Scientist: We start with a 126-residue nanobody against a toxin from Pseudomonadota, possibly just one domain of it.

The target sequence is MTRNFKLTPVAKEDLRSIWIYSFQNWGEAQADKYVTEIYNRFEWLADNPQIGKQRDDVEQGYFCFMQGSHLIFYICEGADIHIIGVLHKSMDVLNYFDS

The starting nanobody is EVQLVESGGGLVQAGDSLRLSCTASGRIEGSLIRAWFRQAPGKEREFVSVISTIRGRTDYADSVRGRFSISADSAKNTVYLQMNSLKPEDTAVYYCAVLDMDIDPDSGGPTVSFHWGQGTQVTVSS

Predicted starting complex, target first:
């Protein structure tokens, strides 16, 4: 079986927030496109988990990849990856994970 | 299916305050985004405010920023919109909404839908 991804509840909330922000500013078509591109990146990262940048400075085992204006944070769990956050690049990463 | 019930609308004078409530029932996911929209007669429905229920992050339309405040009570599955310094141009039917997005790997890609309440009328007289 090929590698897959899973999303935490927080990461799902991040994507929903990104969609609403995009919808308000650029309309439904752009919101769908942008979120679909992030979703496709999750699939790609699941097949290529080593490509993300190690972010052990945030927490041991964290990886990060930039997609558009957002950072995708994930961890590796066996054959799968677990998406743990999707942050705007301007956000304070440590503060985001501190809650 | 989630059901949304708004309350707190009414007729007030310019400068007054109102507090709207939106209680969700039925199937409720802890990661849902809760929002307020409004629609004035003859105009399109417009965004007012949003709150993320896990992180508590908020955002507002520029026309209401500094006057309106959104908050949530997760124990009651309720979001509130505190509306201060009301103006006649705030007159509208106010709708609460929940964004539902299917983004699991076996979904074939993201699917987005809104769930809307029935709305509550807010009228601000001059």
């Amino acid at each position: 079986m090929t590698r897959n991804f899973k999303l935490t509840p927080v990461a799902k909330e991040d994507l929903r927030s990104i969609w609403i922000y995009s919808f308000q500013n650029w309309g439904e078509a752009q919101a769908d496109k942008y979120v679909t591109e992030i979703y496709n990146r999750f699939e790609w990262l699941a097949d290529n988990p080593q490509i993300g940048k190690q972010r052990d400075d945030v927490e041991q085992g964290y990886f990060c990849f930039m997609q558009g204006s957002h950072l995708i944070f994930y961890i590796c769990e066996g054959a799968d990856i677990h998406i743990i956050g999707v942050l705007h690049k301007s956000m304070d990463v440590l503060n985001y994970f501190d809650s | 299916e989630v059901q949304l019930v708004e309350s707190g609308g009414g007729l007030v004078q310019a400068g007054d305050s109102l507090r709207l409530s939106c209680t969700a029932s039925g199937r409720i996911e802890g990661s849902l985004i809760r929002a307020w929209f409004r629609q004035a007669p003859g105009k399109e429905r417009e965004f007012v405010s949003v709150i993320s229920t896990i992180r508590g992050r908020t955002d507002y339309a520029d026309s209401v920023r500094g006057r309106f405040s959104i908050s949530a009570d997760s124990a009651k599955n309720t979001v509130y919109l505190q509306m201060n310094s009301l103006k006649p141009e705030d007159t509208a039917v106010y709708y609460c909404a929940v964004l539902d997005m299917d983004i699991d790997p076996d979904s074939g890609g993201p699917t987005v839908s809104f769930h809307w309440g029935q709305g509550t009328q807010v009228t601000v007289s001059s």

Numbering runs sequentially along each chain, without an antibody scheme. How does the binder sit?

Colleague: All structures here are computed, and every verdict on binding comes from a prediction about the interface, not a measurement. The binder gathers around the target helix bearing E13, R16, W19 and I20. CDR1 meets R16, while CDR2 covers E13 and nearby P9 and V10. CDR3 runs across W19 toward target F5, L7 and Y39, and framework F47 rests against target Q24.

Scientist: What does I54L do in the binder's CDR2?

Colleague: Predicted binding is essentially unchanged. Like isoleucine, leucine lies against target P9, V10 and E13 and keeps a backbone hydrogen bond to E13. The two isomers seem to fill this spot similarly. The starting design remains the parent, our best so far.

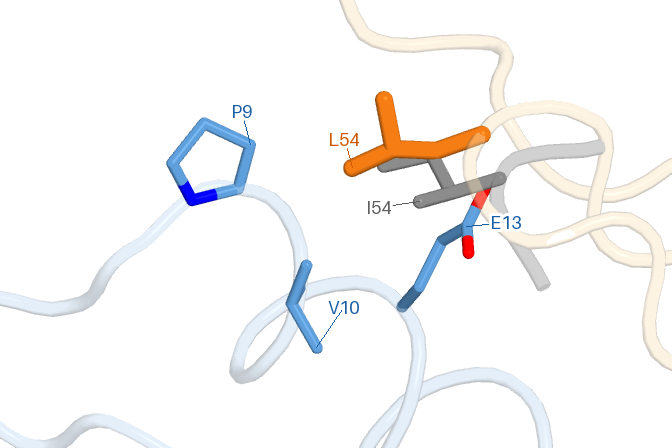
I54L beside target P9, V10 and E13, with the old side chain gray, the new one orange and target residues blue. Each close-up shows one of several predicted models, with close polar atoms joined by dashes; the text counts only contacts that most of the models share.

Scientist: And R57T in CDR2 together with L99F in CDR3?

Colleague: The calculation has no real preference, so the parent stays. Threonine gives up the arginine's salt bridge to target D14, while phenylalanine covers target R16, W19 and I20 as leucine does. Binder D100 gains a salt bridge to R16, and I54 loses its backbone bond to E13. These changes may offset one another.

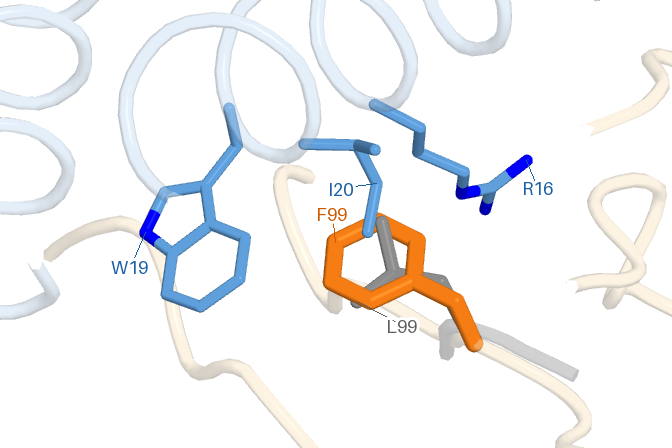
L99F with target R16, W19 and I20.

Scientist: What about D100Y in CDR3?

Colleague: It is predicted to leave binding about level, and is not kept. The parent's aspartate makes no consistent contact with the target. The variant's placement is uncertain, so I can't say what tyrosine touches.

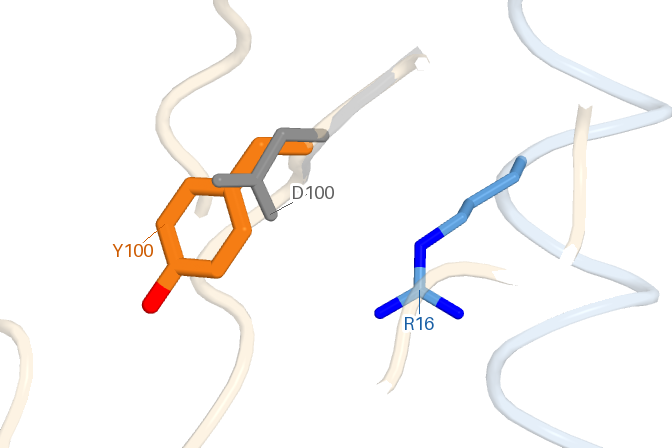
D100Y near target R16.

Scientist: How does I103Q fare, further along that loop?

Colleague: The calculation disfavors it. Isoleucine nestles among target L7, K12 and L15, whose aliphatic carbons suit a nonpolar partner. A polar amide may fit poorly there, though the variant has no reliable model to confirm that.

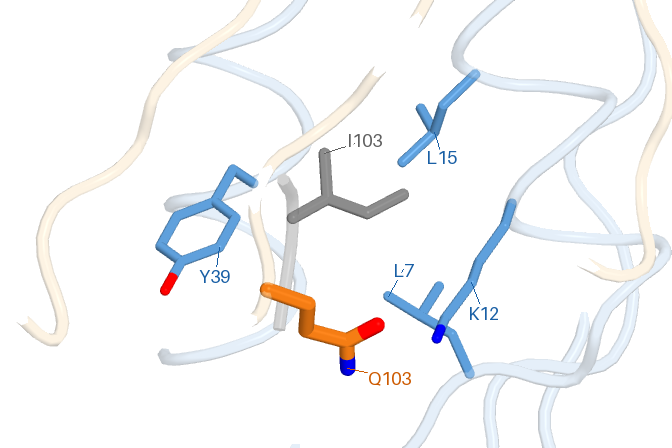
I103Q overlaid on the parent's pose, with target L7, K12, L15 and Y39.

Scientist: Suppose we combine V50M in CDR2 with F114V in CDR3?

Colleague: Predicted binding hardly moves, and neither is adopted. Methionine settles against target I20, which V50 only grazes, and the smaller valine at 114 still reaches target W19. A gain at one site could mask a loss at the other.

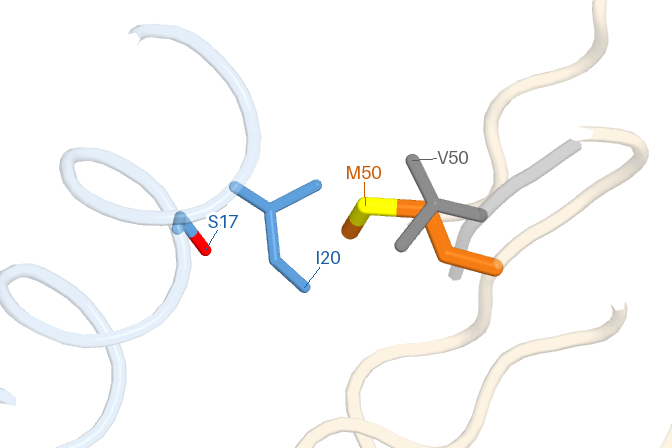
V50M beside target S17 and I20.

Scientist: What happens with P105Y in CDR3?

Colleague: That is predicted to weaken binding. Proline leans on target F5, and its backbone hydrogen-bonds to target Y39. Its ring restricts the backbone, so tyrosine may cost the loop a useful shape. The variant's pose is too uncertain to tell.

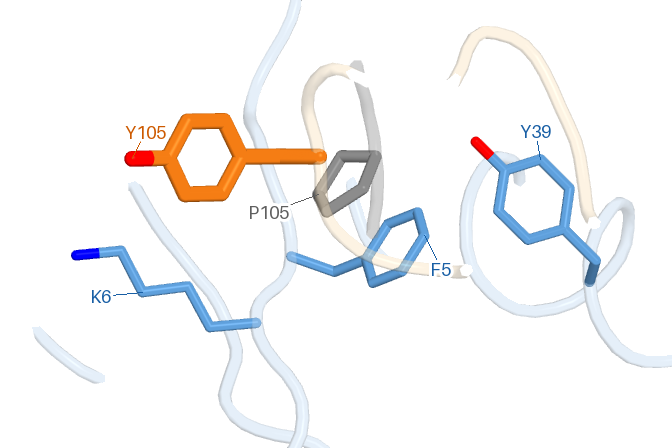
P105Y with target F5, K6 and Y39.

Scientist: And I54S paired with P110Y in CDR3?

Colleague: The pair comes out roughly even in the calculation, leaving the parent in place. Binder I54 covers target P9, V10 and E13, and P110 lies against target V35, T36 and Y39. Neither new residue can be placed reliably, so the contacts don't explain the tolerance.

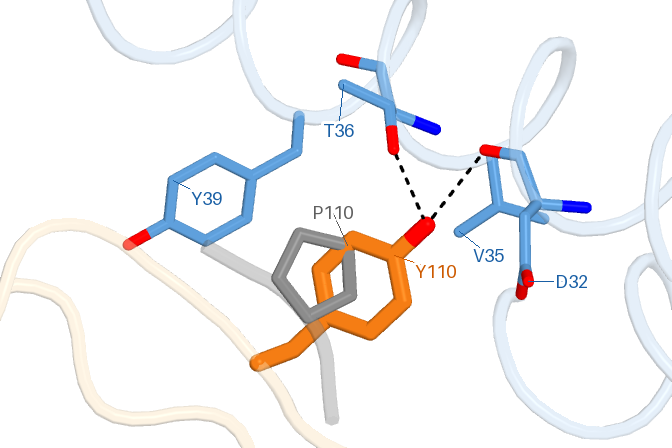
P110Y among target D32, V35, T36 and Y39.

Scientist: What does L99Q do?

Colleague: It is predicted to strengthen binding greatly, and becomes the parent. Leucine offers only nonpolar contact with target R16, W19 and I20. Glutamine lets go of W19, keeps the other two, and hydrogen-bonds to the backbone of R16. Elsewhere, binder S31 meets target E13, L32 meets R16, and D100 forms a salt bridge with R16. That bridge also appears in the variant containing L99F without a net gain, so the amide's hydrogen bond is the likelier explanation.

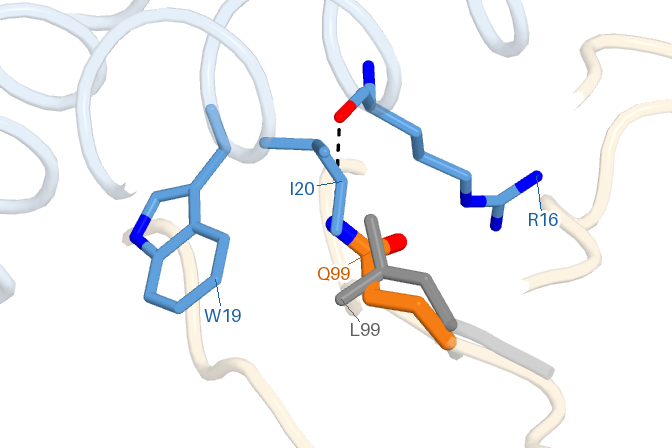
L99Q with target R16, W19 and I20.

Scientist: On that parent, how about P105F?

Colleague: The calculation strongly disfavors it, and gives no trustworthy pose. Proline's contacts are again target F5 and Y39. Since phenylalanine lacks tyrosine's hydroxyl and also does badly, aromatic bulk or the loss of proline's rigidity is the more plausible problem.

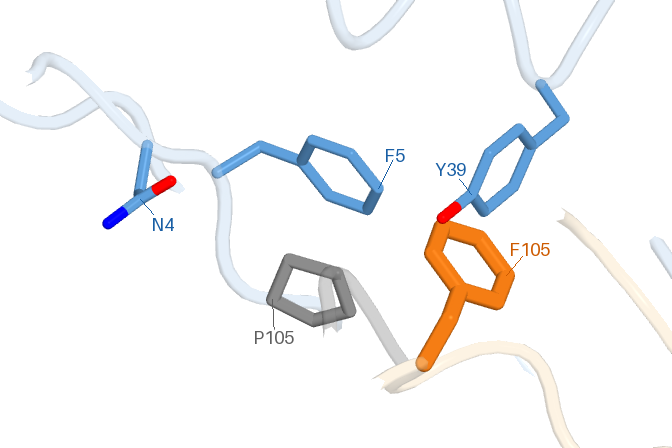
P105F overlaid on the parent's pose, with target N4, F5 and Y39.

Scientist: And I54K?

Colleague: Predicted binding is severely impaired. One might expect lysine to pair with target E13, but isoleucine's site also includes nonpolar P9 and V10. A long, charged side chain may suit that surface poorly, although the variant's geometry is unresolved.

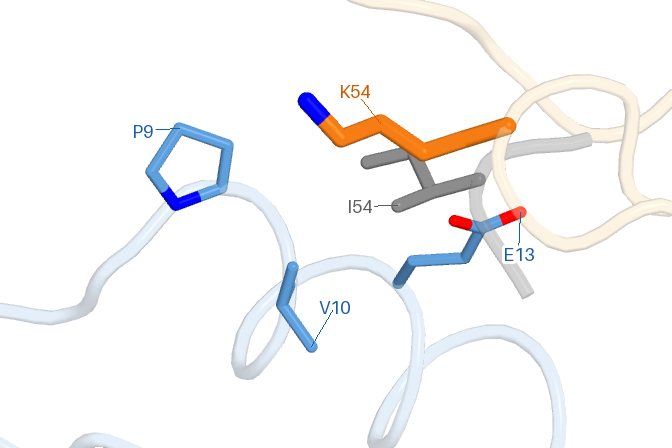
I54K beside target P9, V10 and E13.

Scientist: What comes of D104S in CDR3?

Colleague: The calculation is indifferent, so aspartate stays. Serine loses the salt bridge to target K12 but retains the backbone hydrogen bond to target Y39. That charge pair apparently adds little.

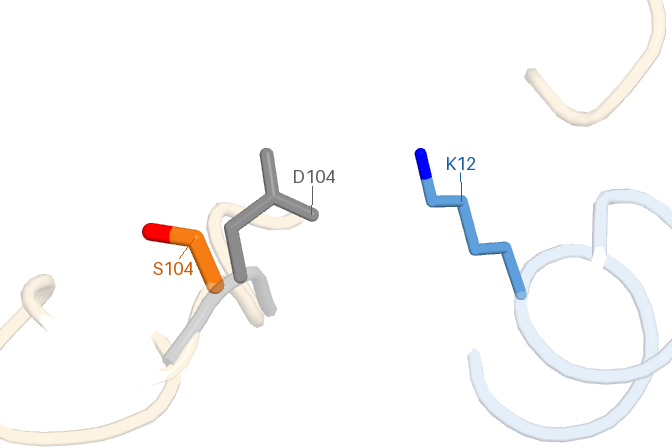
D104S near target K12.

Scientist: And S52A in CDR2?

Colleague: This one is favored by the calculation and joins L99Q in the parent. Both serine and alanine sit against target E13, so the contacts don't explain the gain. Perhaps it helps to remove a hydroxyl that makes no hydrogen bond to the target.

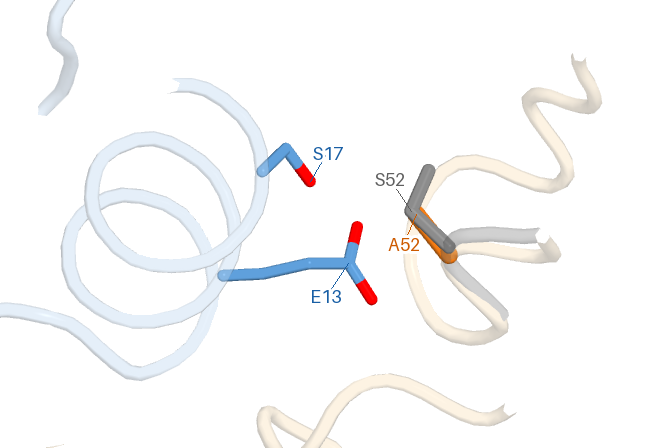
S52A with target E13 and S17.

Scientist: What about T53A next door?

Colleague: There is no appreciable change in predicted binding, and it isn't carried forward. Position 53 bonds to target E13 through its backbone, which alanine does equally well. Binder I54 slips off target V10, apparently at little cost.

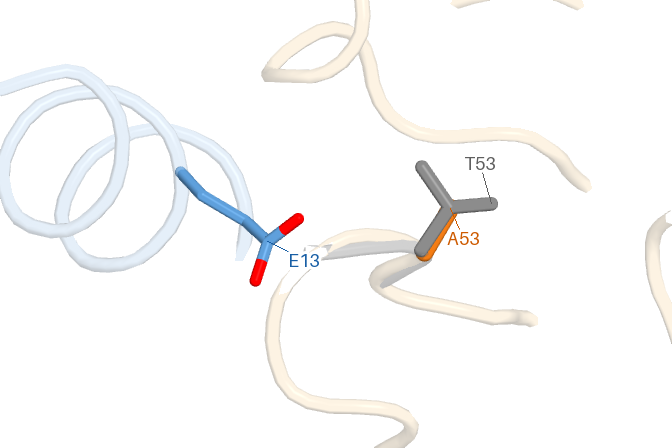
T53A beside target E13.

Scientist: How does I54V do alongside G108V in CDR3?

Colleague: Together they are predicted to impair binding. The shorter valine at 54 keeps target V10 and E13 but loses P9. Glycine 108 just brushes target Y39, whereas valine there finds no lasting partner, and binder S31 loses target K12. Reduced coverage or a less flexible loop could be responsible, and the pair doesn't tell us which.

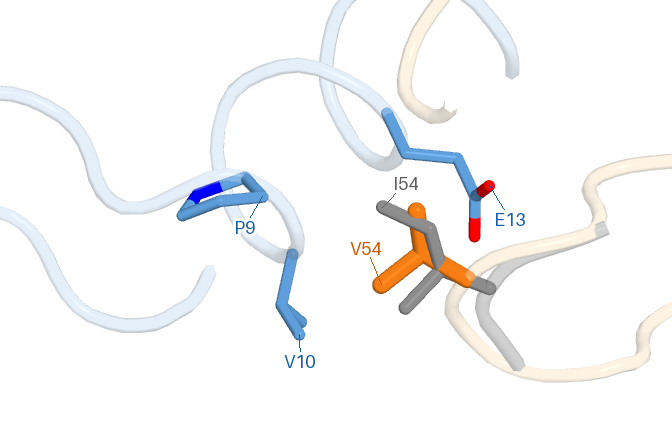
I54V with target P9, V10 and E13.

Scientist: Turning to CDR1, what does S31T do?

Colleague: It is heavily disfavored by the calculation. Serine tucks against target P9, K12 and E13 and hydrogen-bonds to R16 through both backbone and side chain. Threonine preserves those bonds but loses E13, while binder I54 loses target V10 and R57 gains a salt bridge to D14. These shifts seem modest for such a drop, but the extra methyl may crowd a tight site.

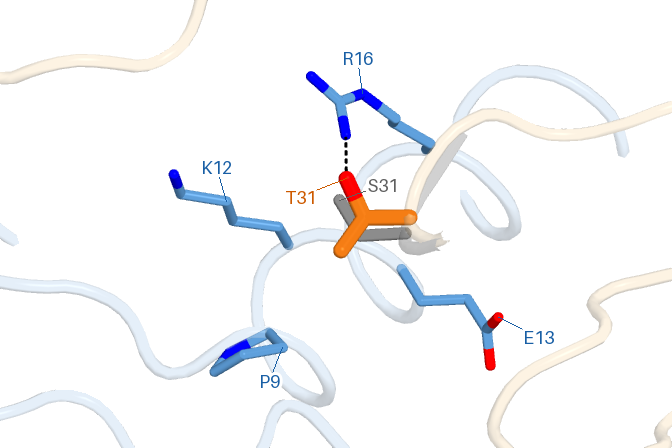
S31T among target P9, K12, E13 and R16.

Scientist: And S31I?

Colleague: Binding is predicted to weaken sharply. Isoleucine retains none of serine's contacts. Binder L32 picks up target K12 and E13, but I33 loses I20, R55 loses V10, and D100 loses its bridge to R16. As with threonine, a branched side chain seems hard to accommodate.

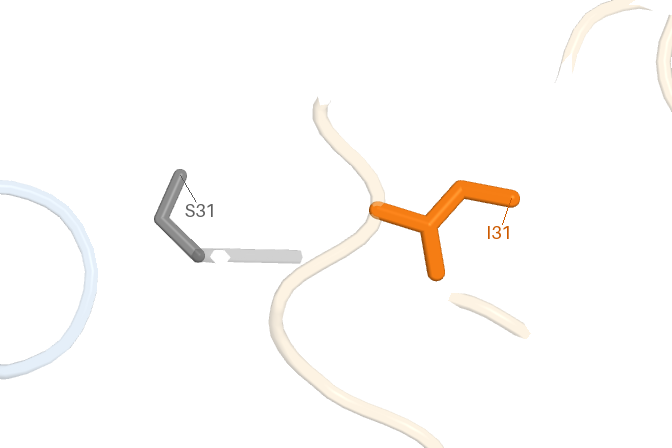
S31I, with the parent overlaid on the variant's pose and no target residue close enough to draw.

Scientist: What about I33G in CDR1 with D104R?

Colleague: The calculation disfavors that pair by a wide margin. Isoleucine rests on target R16 and I20, while glycine scarcely reaches R16. Arginine 104 keeps the backbone bond to target Y39. Binder S31 loses P9, E13 and its side-chain bond to R16, despite new contacts from binder R55 to D14 and Y96 and from I103 to F5. Glycine may leave CDR1 unsupported, but a positive charge near target K12 could also hurt.

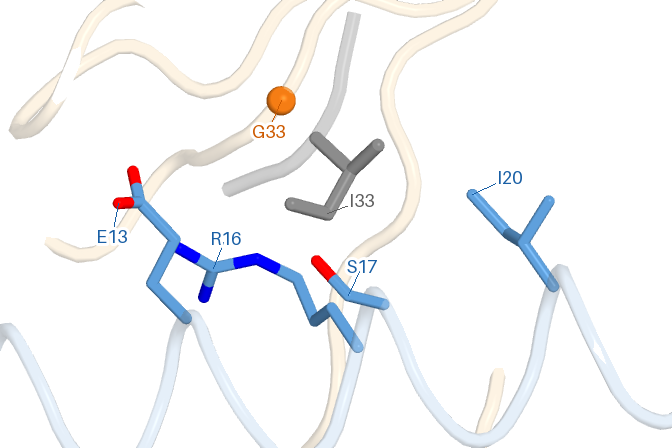
I33G with target E13, R16, S17 and I20.

Scientist: And I54L combined with R57T?

Colleague: That is predicted to improve binding, and both are kept. Leucine preserves the contacts with target P9, V10 and E13. In this parent, R57 only skims target M91, and threonine has no regular partner. Binder R55 gains a salt bridge to target D14, while S31 loses K12. Removing one arginine may free its neighbor to take D14. Each replacement appears earlier in a neutral variant on a different parent, so neither earns the credit alone.

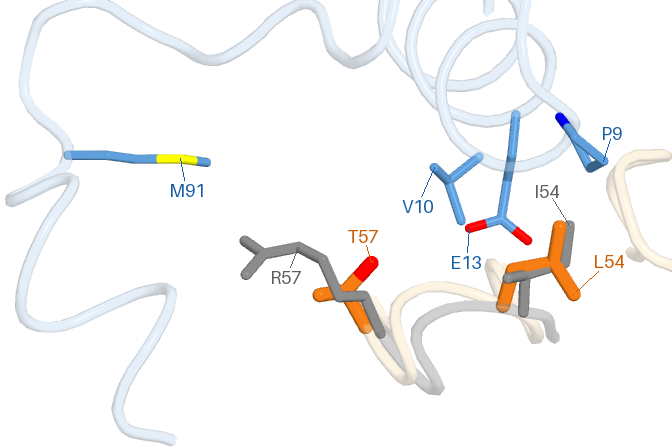
I54L and R57T with target P9, V10, E13 and M91.

Scientist: Which design is best overall?

Colleague: The one carrying S52A, I54L, R57T and L99Q. Its interface is modelled with confidence, and it is predicted to bind far more strongly than the start.

Its sequence is EVQLVESGGGLVQAGDSLRLSCTASGRIEGSLIRAWFRQAPGKEREFVSVIATLRGTTDYADSVRGRFSISADSAKNTVYLQMNSLKPEDTAVYYCAVQDMDIDPDSGGPTVSFHWGQGTQVTVSS

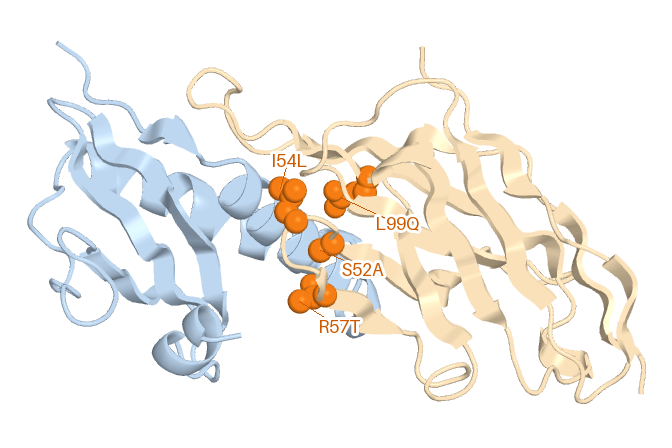
The final complex, with the target pale blue, the binder pale orange and side chains that differ from the start as orange spheres.

Scientist: So what does this target want from a binder?

Colleague: The predictions favor a close fit around target E13 and R16. At R16, that means glutamine at binder 99 to bond with the backbone and a small serine at 31, with I33 alongside. Around E13, they favor alanine at 52, backbone hydrogen bonds from 53 to 55, and isoleucine or leucine at 54 over target P9 and V10. Leucine comes with threonine at 57 in the best design, where binder R55 pairs with target D14.

In CDR3, they favor nonpolar I103 against target L7 and L15, and proline at 105 beside F5 and Y39. Binder M101 also spans target L15, R16, W19 and V35, though no variant tests it. The side chains at 53 and 104 look less demanding, since alanine and serine, respectively, are tolerated.

The predictions argue against branched residues at 31, lysine at 54, glutamine at 103 and aromatic rings at 105, as well as the pairs I33G with D104R and I54V with G108V. Overall, they favor a well-placed hydrogen bond and snug side chains over added bulk.